Client: My target is the bacterial sigma factor-binding protein Crl, at a site where helices lie alongside strands. My binder is a nanobody.

The target sequence: MSEGVSYKRLLRKFLAIGPYLREEQCREGCYRFDCLSVCVSAKPAPDRREFWGWWLTLEQEERAFTYHYQFGFYDVEGVWQEKALPKKHQDEVERTLNQFYERLSALLGDLECQLIPAEHLAQERVITAA

The starting design: EVQVVESGGGLVQPGGSLRLSCAASGFDSNSKINLMGWYRQAPGNQHERVAIITIGGYAKYPDSVKGRFTISRDNAKNTGYLQMNSLKSEDTAVYYCAATSSPLLSRAYWGQGTQVTVSS

Structure prediction before any mutation:
């Protein structure tokens, strides 16, 4: 007997946590989110603006969800480019990812589901001598 | 001041066992340690995650250690453990504990590492 939340119901819940879900890029067990965290310039028309931000893929295995995110640049053609964030934007982009994570964690916690990082997220810069 | 301290490393023969401990302290009373993980690095290699456990007790392992390593945690003590059985020479590495409530592993708190050496 399945104890999981149905795909359709889960999508509705993901939509409710904010304007992050890219529903057309989702399929059962694989959910895509992004965030246009920092607008480069407000001068162009809204559909011509470029952003720094992130995208995140969430992969489901039963009641566990594994996340993998990437920072980058959303160009005028609406395409994400993997790029290192400018130093001046790192804090704000990271803040928006943390905000999303808190909302996602709360939602999945209410569903008694687990949320873990993908094995491949780089950690070399965080291991420092004590 | 947040601290993460590993212990339990040492020298052991192939087929032996070790139990590593990871004591986390100094977290804000309102912050929970959502994730605790064990990573290892041998000379010339990149870091490898060998175990991760959520606050709810869900654990995950790579194939290289699955069935031999078991992660656990005591949430009341903010302490994690890694039971390592059937050790092989390829398990020789410095083992690091990480603890975090952030999705950004670059913002996780890491210990200084504990050496595990598997040799005849």
């Amino acid at each position: 007997m399945s104890e999981g939340v149905s795909y359709k119901r889960l999508l509705r819940k993901f939509l409710a946590i904010g304007p992050y879900l890219r529903e057309e890029q989702c399929r059962e067990g694989c959910y895509r989110f992004d965030c246009l965290s920092v607008c480069v310039s407000a001068k162009p028309a809204p559909d011509r603006r470029e952003f720094w931000g992130w995208w995140l893929t969430l992969e489901q295995e039963e009641r566990a969800f594994t996340y993998h995110y990437q920072f980058g640049f959303y160009d005028v053609e609406g395409v994400w480019q993997e790029k290192a964030l400018p130093k001046k934007h790192q804090d704000e982009v990271e803040r928006t990812l943390n905000q999303f994570y808190e909302r996602l964690s709360a939602l999945l916690g209410d569903l008694e589901c687990q949320l873990i990082p993908a094995e491949h997220l780089a950690q070399e810069r965080v291991i420092t001598a004590a | 001041e947040v601290q993460v301290v590993e212990s339990g490393g040492g020298l052991v023969q192939p087929g032996g066992s070790l139990r590593l401990s990871c004591a986390a302290s100094g977290f804000d009373s309102n912050s929970k340690i959502n994730l605790m993980g064990w990573y290892r690095q041998a000379p010339g290699n990149q870091h490898e995650r060998v175990a991760i456990i959520t606050i709810g007790g869900y654990a995950k392992y790579p194939d290289s250690v699955k069935g031999r390593f078991t992660i656990s945690r005591d949430n009341a003590k903010n302490t994690g453990y890694l039971q390592m059985n059937s050790l092989k020479s390829e398990d020789t590495a410095v083992y690091y504990c990480a603890a975090t409530s952030s999705p950004l592993l670059s913002r996780a708190y890491w210990g200084q590492g504990t050496q595990v050496t598997v040799s005849s």

Consultant: The structures and binding effects are all computed, not measured, and may be mistaken. Numbering runs sequentially along each chain, without an antibody scheme.

Client: Hypothetically, would T54F make this nanobody worse at binding or better?

Consultant: Far worse, by prediction. Thr54 in CDR2 rests against the target's Gln114 and hydrogen-bonds to it. With phenylalanine, no reliable bound arrangement emerges, so crowding by the ring is only a guess. The starting sequence remains the working design.

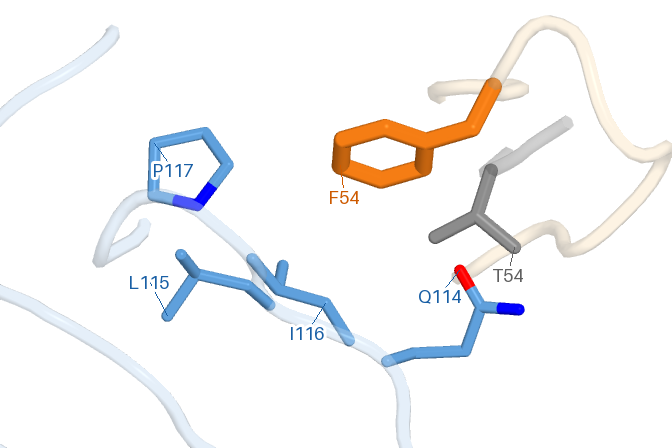
T54F beside target Gln114 and Ile116, with the old side chain gray, the new one orange and target residues blue. Each close-up shows one of several predicted models, with close polar atoms joined by dashes; only those that persist from model to model count as bonds in the text.

Client: Is S106E favourable or unfavourable for binding?

Consultant: Favourable, as modelled. Ser106 in CDR3 has no lasting contact, whereas glutamate hydrogen-bonds to target Tyr69 and forms a salt bridge with target Arg125. Its reach and negative charge probably help. Elsewhere, binder Lys60 pairs with target Glu61, and the backbone of binder Leu105 bonds to Tyr69. S106E joins the working design.

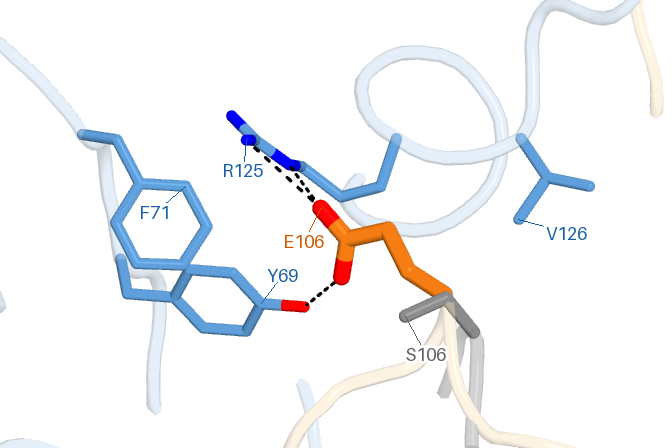
S106E with target Tyr69, Phe71 and Arg125.

Client: Does S102N/L104M/E106W weaken or strengthen the grip?

Consultant: It is predicted to weaken it. Binder position 102 stays marginal. Met104 reaches further among the target's hydrophobic residues, including Leu56 and Tyr67, but Trp106 gives up the bonds to target Tyr69 and Arg125. The nanobody shifts, and its Pro103 loses some packing. No single mutation can be blamed, and none is kept.

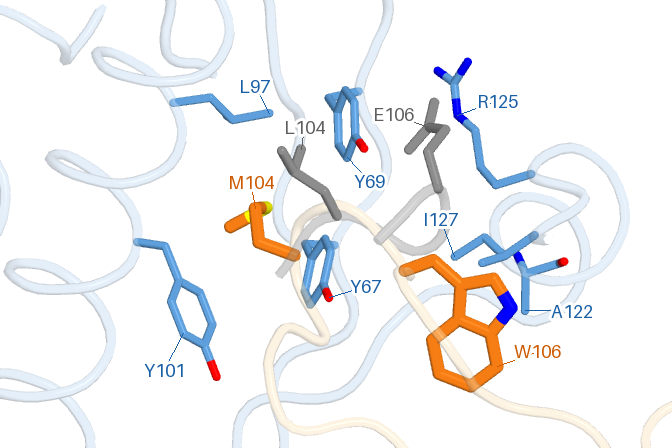
L104M and E106W among target Tyr67, Tyr69, Leu97 and Arg125.

Client: If the K60R variant were made, would it lose grip?

Consultant: No, its predicted grip stays about the same. Arginine, like lysine, forms a salt bridge with target Glu61 and lies against target Ile116, so either long, positive side chain seems to serve. Lys60 stays.

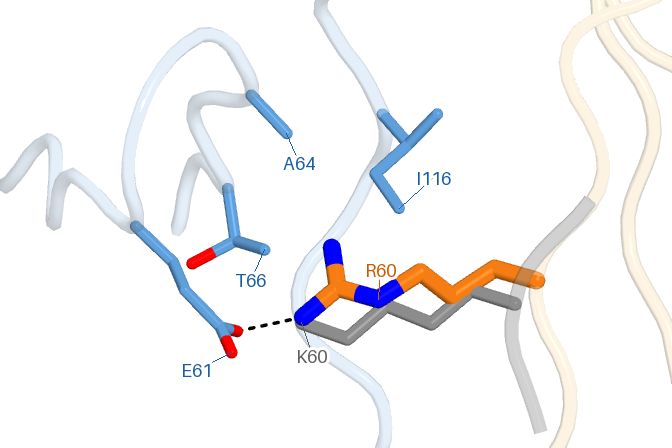
K60R near target Glu61, Thr66 and Ile116.

Client: After the L35Y mutation, does binding go down?

Consultant: No, it is expected to go up. Leu35 in CDR1 touches only Pro117 of the target. Tyrosine keeps that contact, extends to target Tyr101, Leu115 and Ile116, and hydrogen-bonds to Tyr101 and the Leu115 backbone. A ring tipped with a hydroxyl appears to fill this space while satisfying its polar groups. The working design now carries L35Y/S106E.

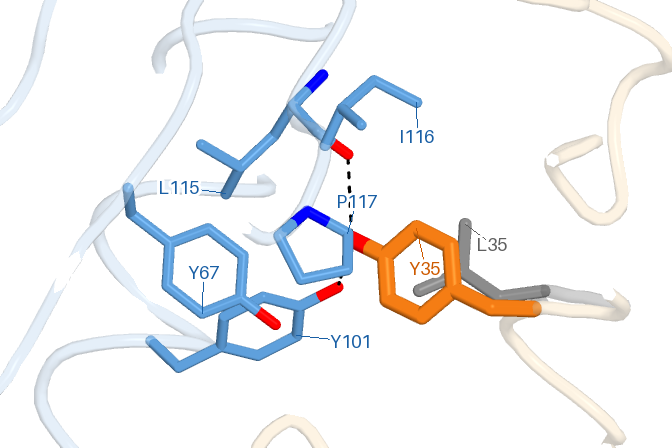
L35Y with target Tyr101, Leu115, Ile116 and Pro117.

Client: Verdict on Y35L/L104F/L105I?

Consultant: Strongly detrimental, in the prediction. Binder Leu35 falls back to touching target Pro117 alone. Phe104 trades target Phe71 for Asn98, and Ile105 keeps its packing but loses the backbone bond to target Tyr69. Undoing the tyrosine probably explains part of the drop, though the CDR3 mutations may add to it. None is carried forward.

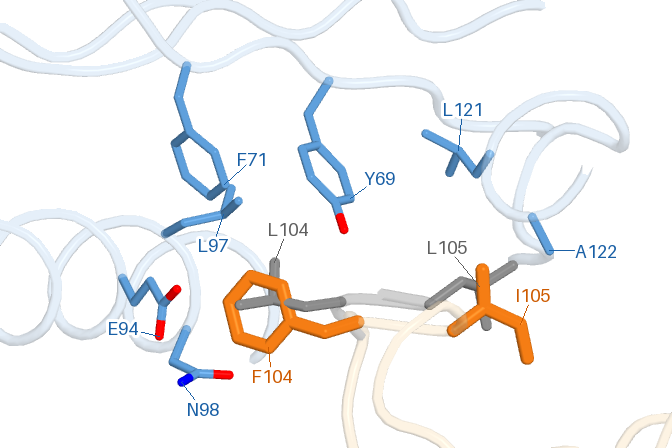
L104F and L105I among target Tyr69, Phe71, Asn98 and Leu121.

Client: Would Y35L/L104F/R107T make binding worse or better?

Consultant: Far worse, as computed. The hydrogen bonds of binder Tyr35 disappear again, and Thr107 cannot replace arginine's salt bridge with target Glu94. Phe104 retains leucine's partners and adds target Asn98, which apparently fails to compensate. The working design is unchanged.

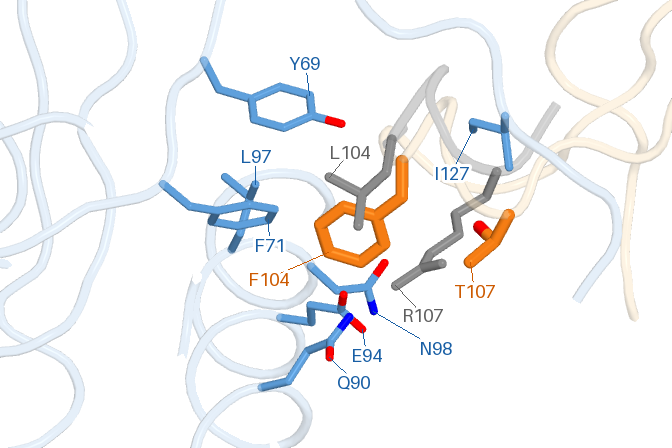
L104F and R107T with target Phe71, Glu94, Asn98 and Ile127.

Client: Is N34L/L105P/R107Y favourable or unfavourable?

Consultant: Neither; it looks neutral in the prediction. Leu34 settles against target Tyr101, which asparagine only grazes, and Tyr107 replaces the salt bridge to target Glu94 with a hydrogen bond and packing. Pro105, lacking an amide hydrogen, loses the backbone bond to target Tyr69, while binder Glu106 comes near the like-charged Glu94. Gains and losses may cancel, and the variant is set aside.

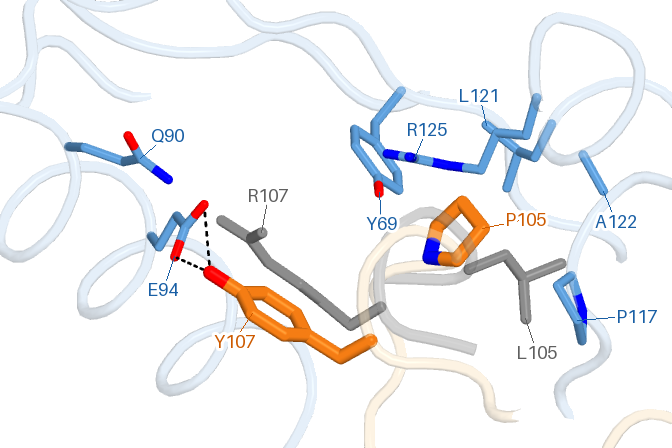
L105P and R107Y near target Tyr69, Glu94 and Leu121.

Client: Could you tell me whether Y35I weakens or strengthens the grip?

Consultant: It weakens the modelled grip. Isoleucine keeps only the contact with target Pro117, losing Tyr101, Leu115 and Ile116. As with leucine, a shorter, purely hydrophobic side chain seems insufficient, so Tyr35 stays.

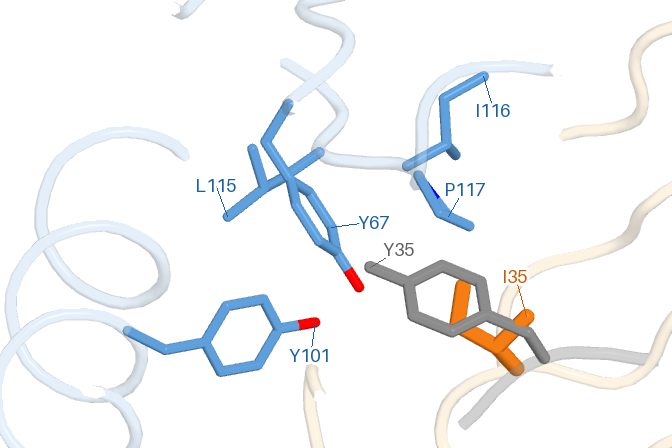
Y35I beside target Tyr101, Leu115 and Pro117.

Client: Would a Y35W/K60N/R107L variant lose grip?

Consultant: Yes, its grip is predicted to loosen greatly. Trp35 is aromatic but lacks the hydroxyl, and contacts only target Pro117. Asn60 loses lysine's links to target Glu61 and Thr66, and Leu107 lets go of target Glu94. These polar contacts vanish together, so their costs cannot be separated. Nothing is kept.

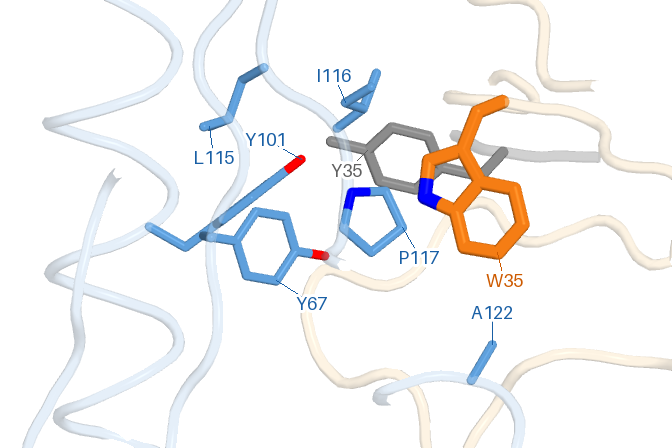
Y35W with target Tyr101, Leu115 and Pro117.

Client: Does binding go down after Y35E?

Consultant: Yes, predicted binding falls. Glutamate merely brushes target Tyr101, Leu115 and Pro117, making none of tyrosine's hydrogen bonds. Polarity alone seems inadequate, and a charge may be unwelcome among these largely hydrophobic neighbours. The working design keeps Tyr35.

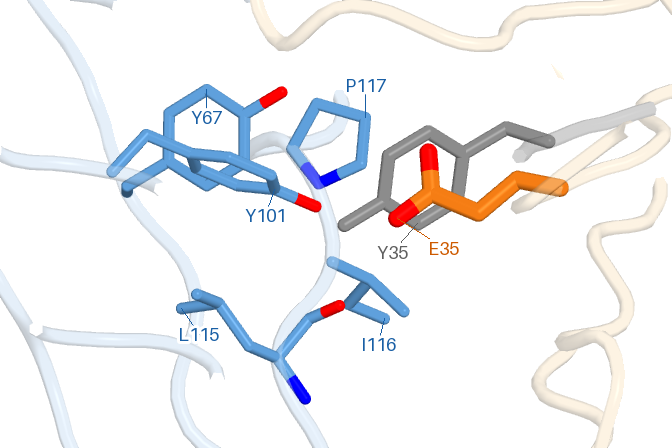
Y35E near target Tyr101, Leu115 and Pro117.

Client: Your verdict on R107S?

Consultant: Detrimental, as modelled. Serine is short and uncharged, and finds no stable partner to replace the salt bridge with target Glu94. That suggests engaging Glu94 matters, although the bridge between binder Lys60 and target Glu61 also disappears. The mutation is dropped.

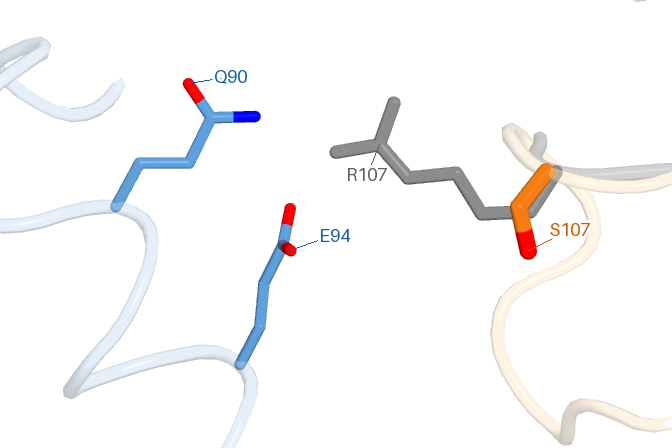
R107S with target Gln90 and Glu94.

Client: Hypothetically, would N34L/E106S/R107Y bind worse or better?

Consultant: Better, by prediction. Leu34 rests on target Tyr101, and Tyr107 swaps the salt bridge for hydrogen bonds to target Gln90 and Glu94, also leaning on the latter. Ser106 gives up glutamate's contact with target Tyr69 but makes a backbone hydrogen bond with target Arg125. The new packing and bonds plausibly outweigh the losses, though no mutation earns the credit alone. All three enter the working design.

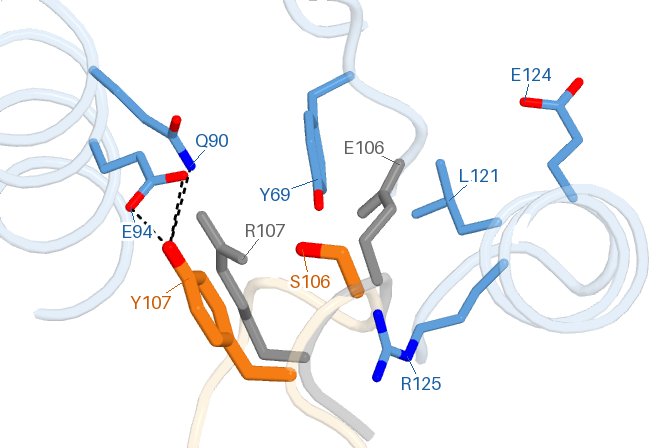
E106S and R107Y among target Tyr69, Gln90, Glu94 and Arg125.

Client: Is L105F favourable or unfavourable?

Consultant: Neither; the computed effect is about neutral. Phenylalanine preserves the backbone bond to target Tyr69 and the packing against target Pro117 and Leu121, adding Ala122. There seems to be room for a ring but little reward, so Leu105 stays.

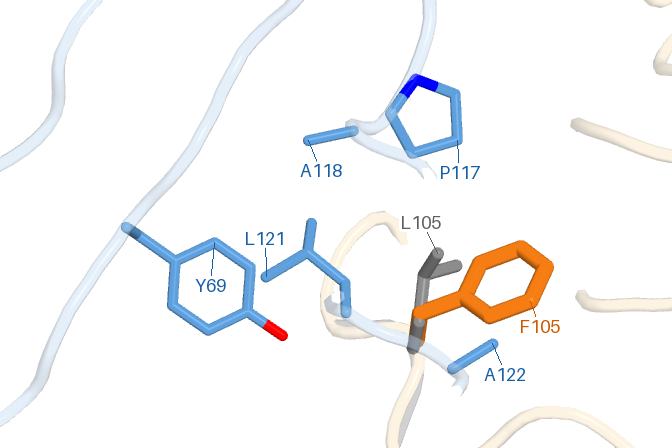
L105F beside target Tyr69, Pro117, Leu121 and Ala122.

Client: In this working design, does S106E weaken or strengthen the grip?

Consultant: Neither, the predicted grip is essentially unchanged. Glutamate regains target Tyr69 but loses the backbone bond with target Arg125, and this time forms no salt bridge there. That may be why its earlier benefit does not recur. Ser106 stays.

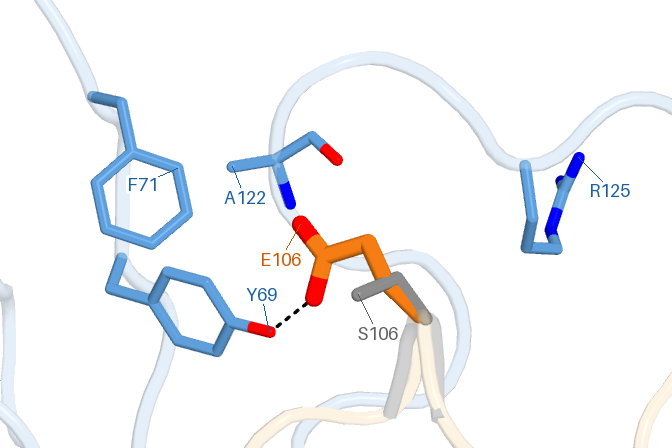
S106E with target Tyr69, Ala122 and Arg125.

Client: Which design comes out best overall?

Consultant: The one carrying N34L/L35Y/R107Y relative to the start. It is predicted to bind far better than the starting design, with a confidently modelled interface.

Its sequence: EVQVVESGGGLVQPGGSLRLSCAASGFDSNSKILYMGWYRQAPGNQHERVAIITIGGYAKYPDSVKGRFTISRDNAKNTGYLQMNSLKSEDTAVYYCAATSSPLLSYAYWGQGTQVTVSS

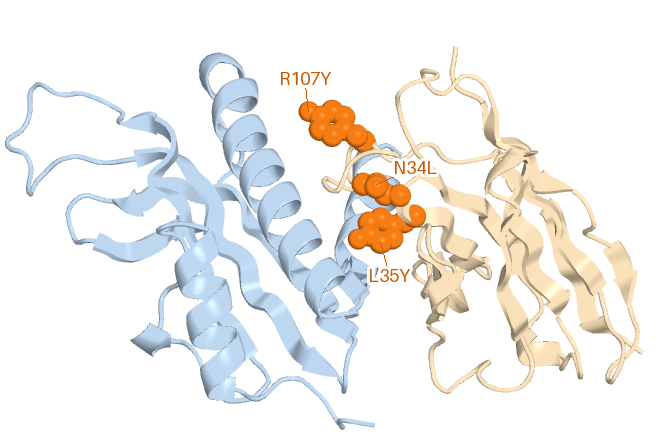
The whole final complex, with the target pale blue, the binder pale orange and side chains that differ from the start as orange spheres.

Client: So what does this target want from a binder?

Consultant: The predictions most clearly favour tyrosine at binder position 35, packing on target Pro117 and hydrogen-bonding to Tyr101 and the Leu115 backbone. At 107, they favour a long side chain that can bond to target Glu94, such as tyrosine or arginine. At 60, lysine or arginine suits target Glu61. Leucine at 34 covers target Tyr101, though its own contribution is never isolated.

In CDR3, Pro103, Leu104 and Leu105 supply hydrophobic packing and backbone bonds to target Tyr67 and Tyr69. Position 105 also tolerates phenylalanine, while the value of glutamate at 106 seems to depend on the surrounding sequence.

The predictions argue against phenylalanine at 54, aliphatic or acidic replacements at 35, and side chains at 107 that leave target Glu94 without a polar partner.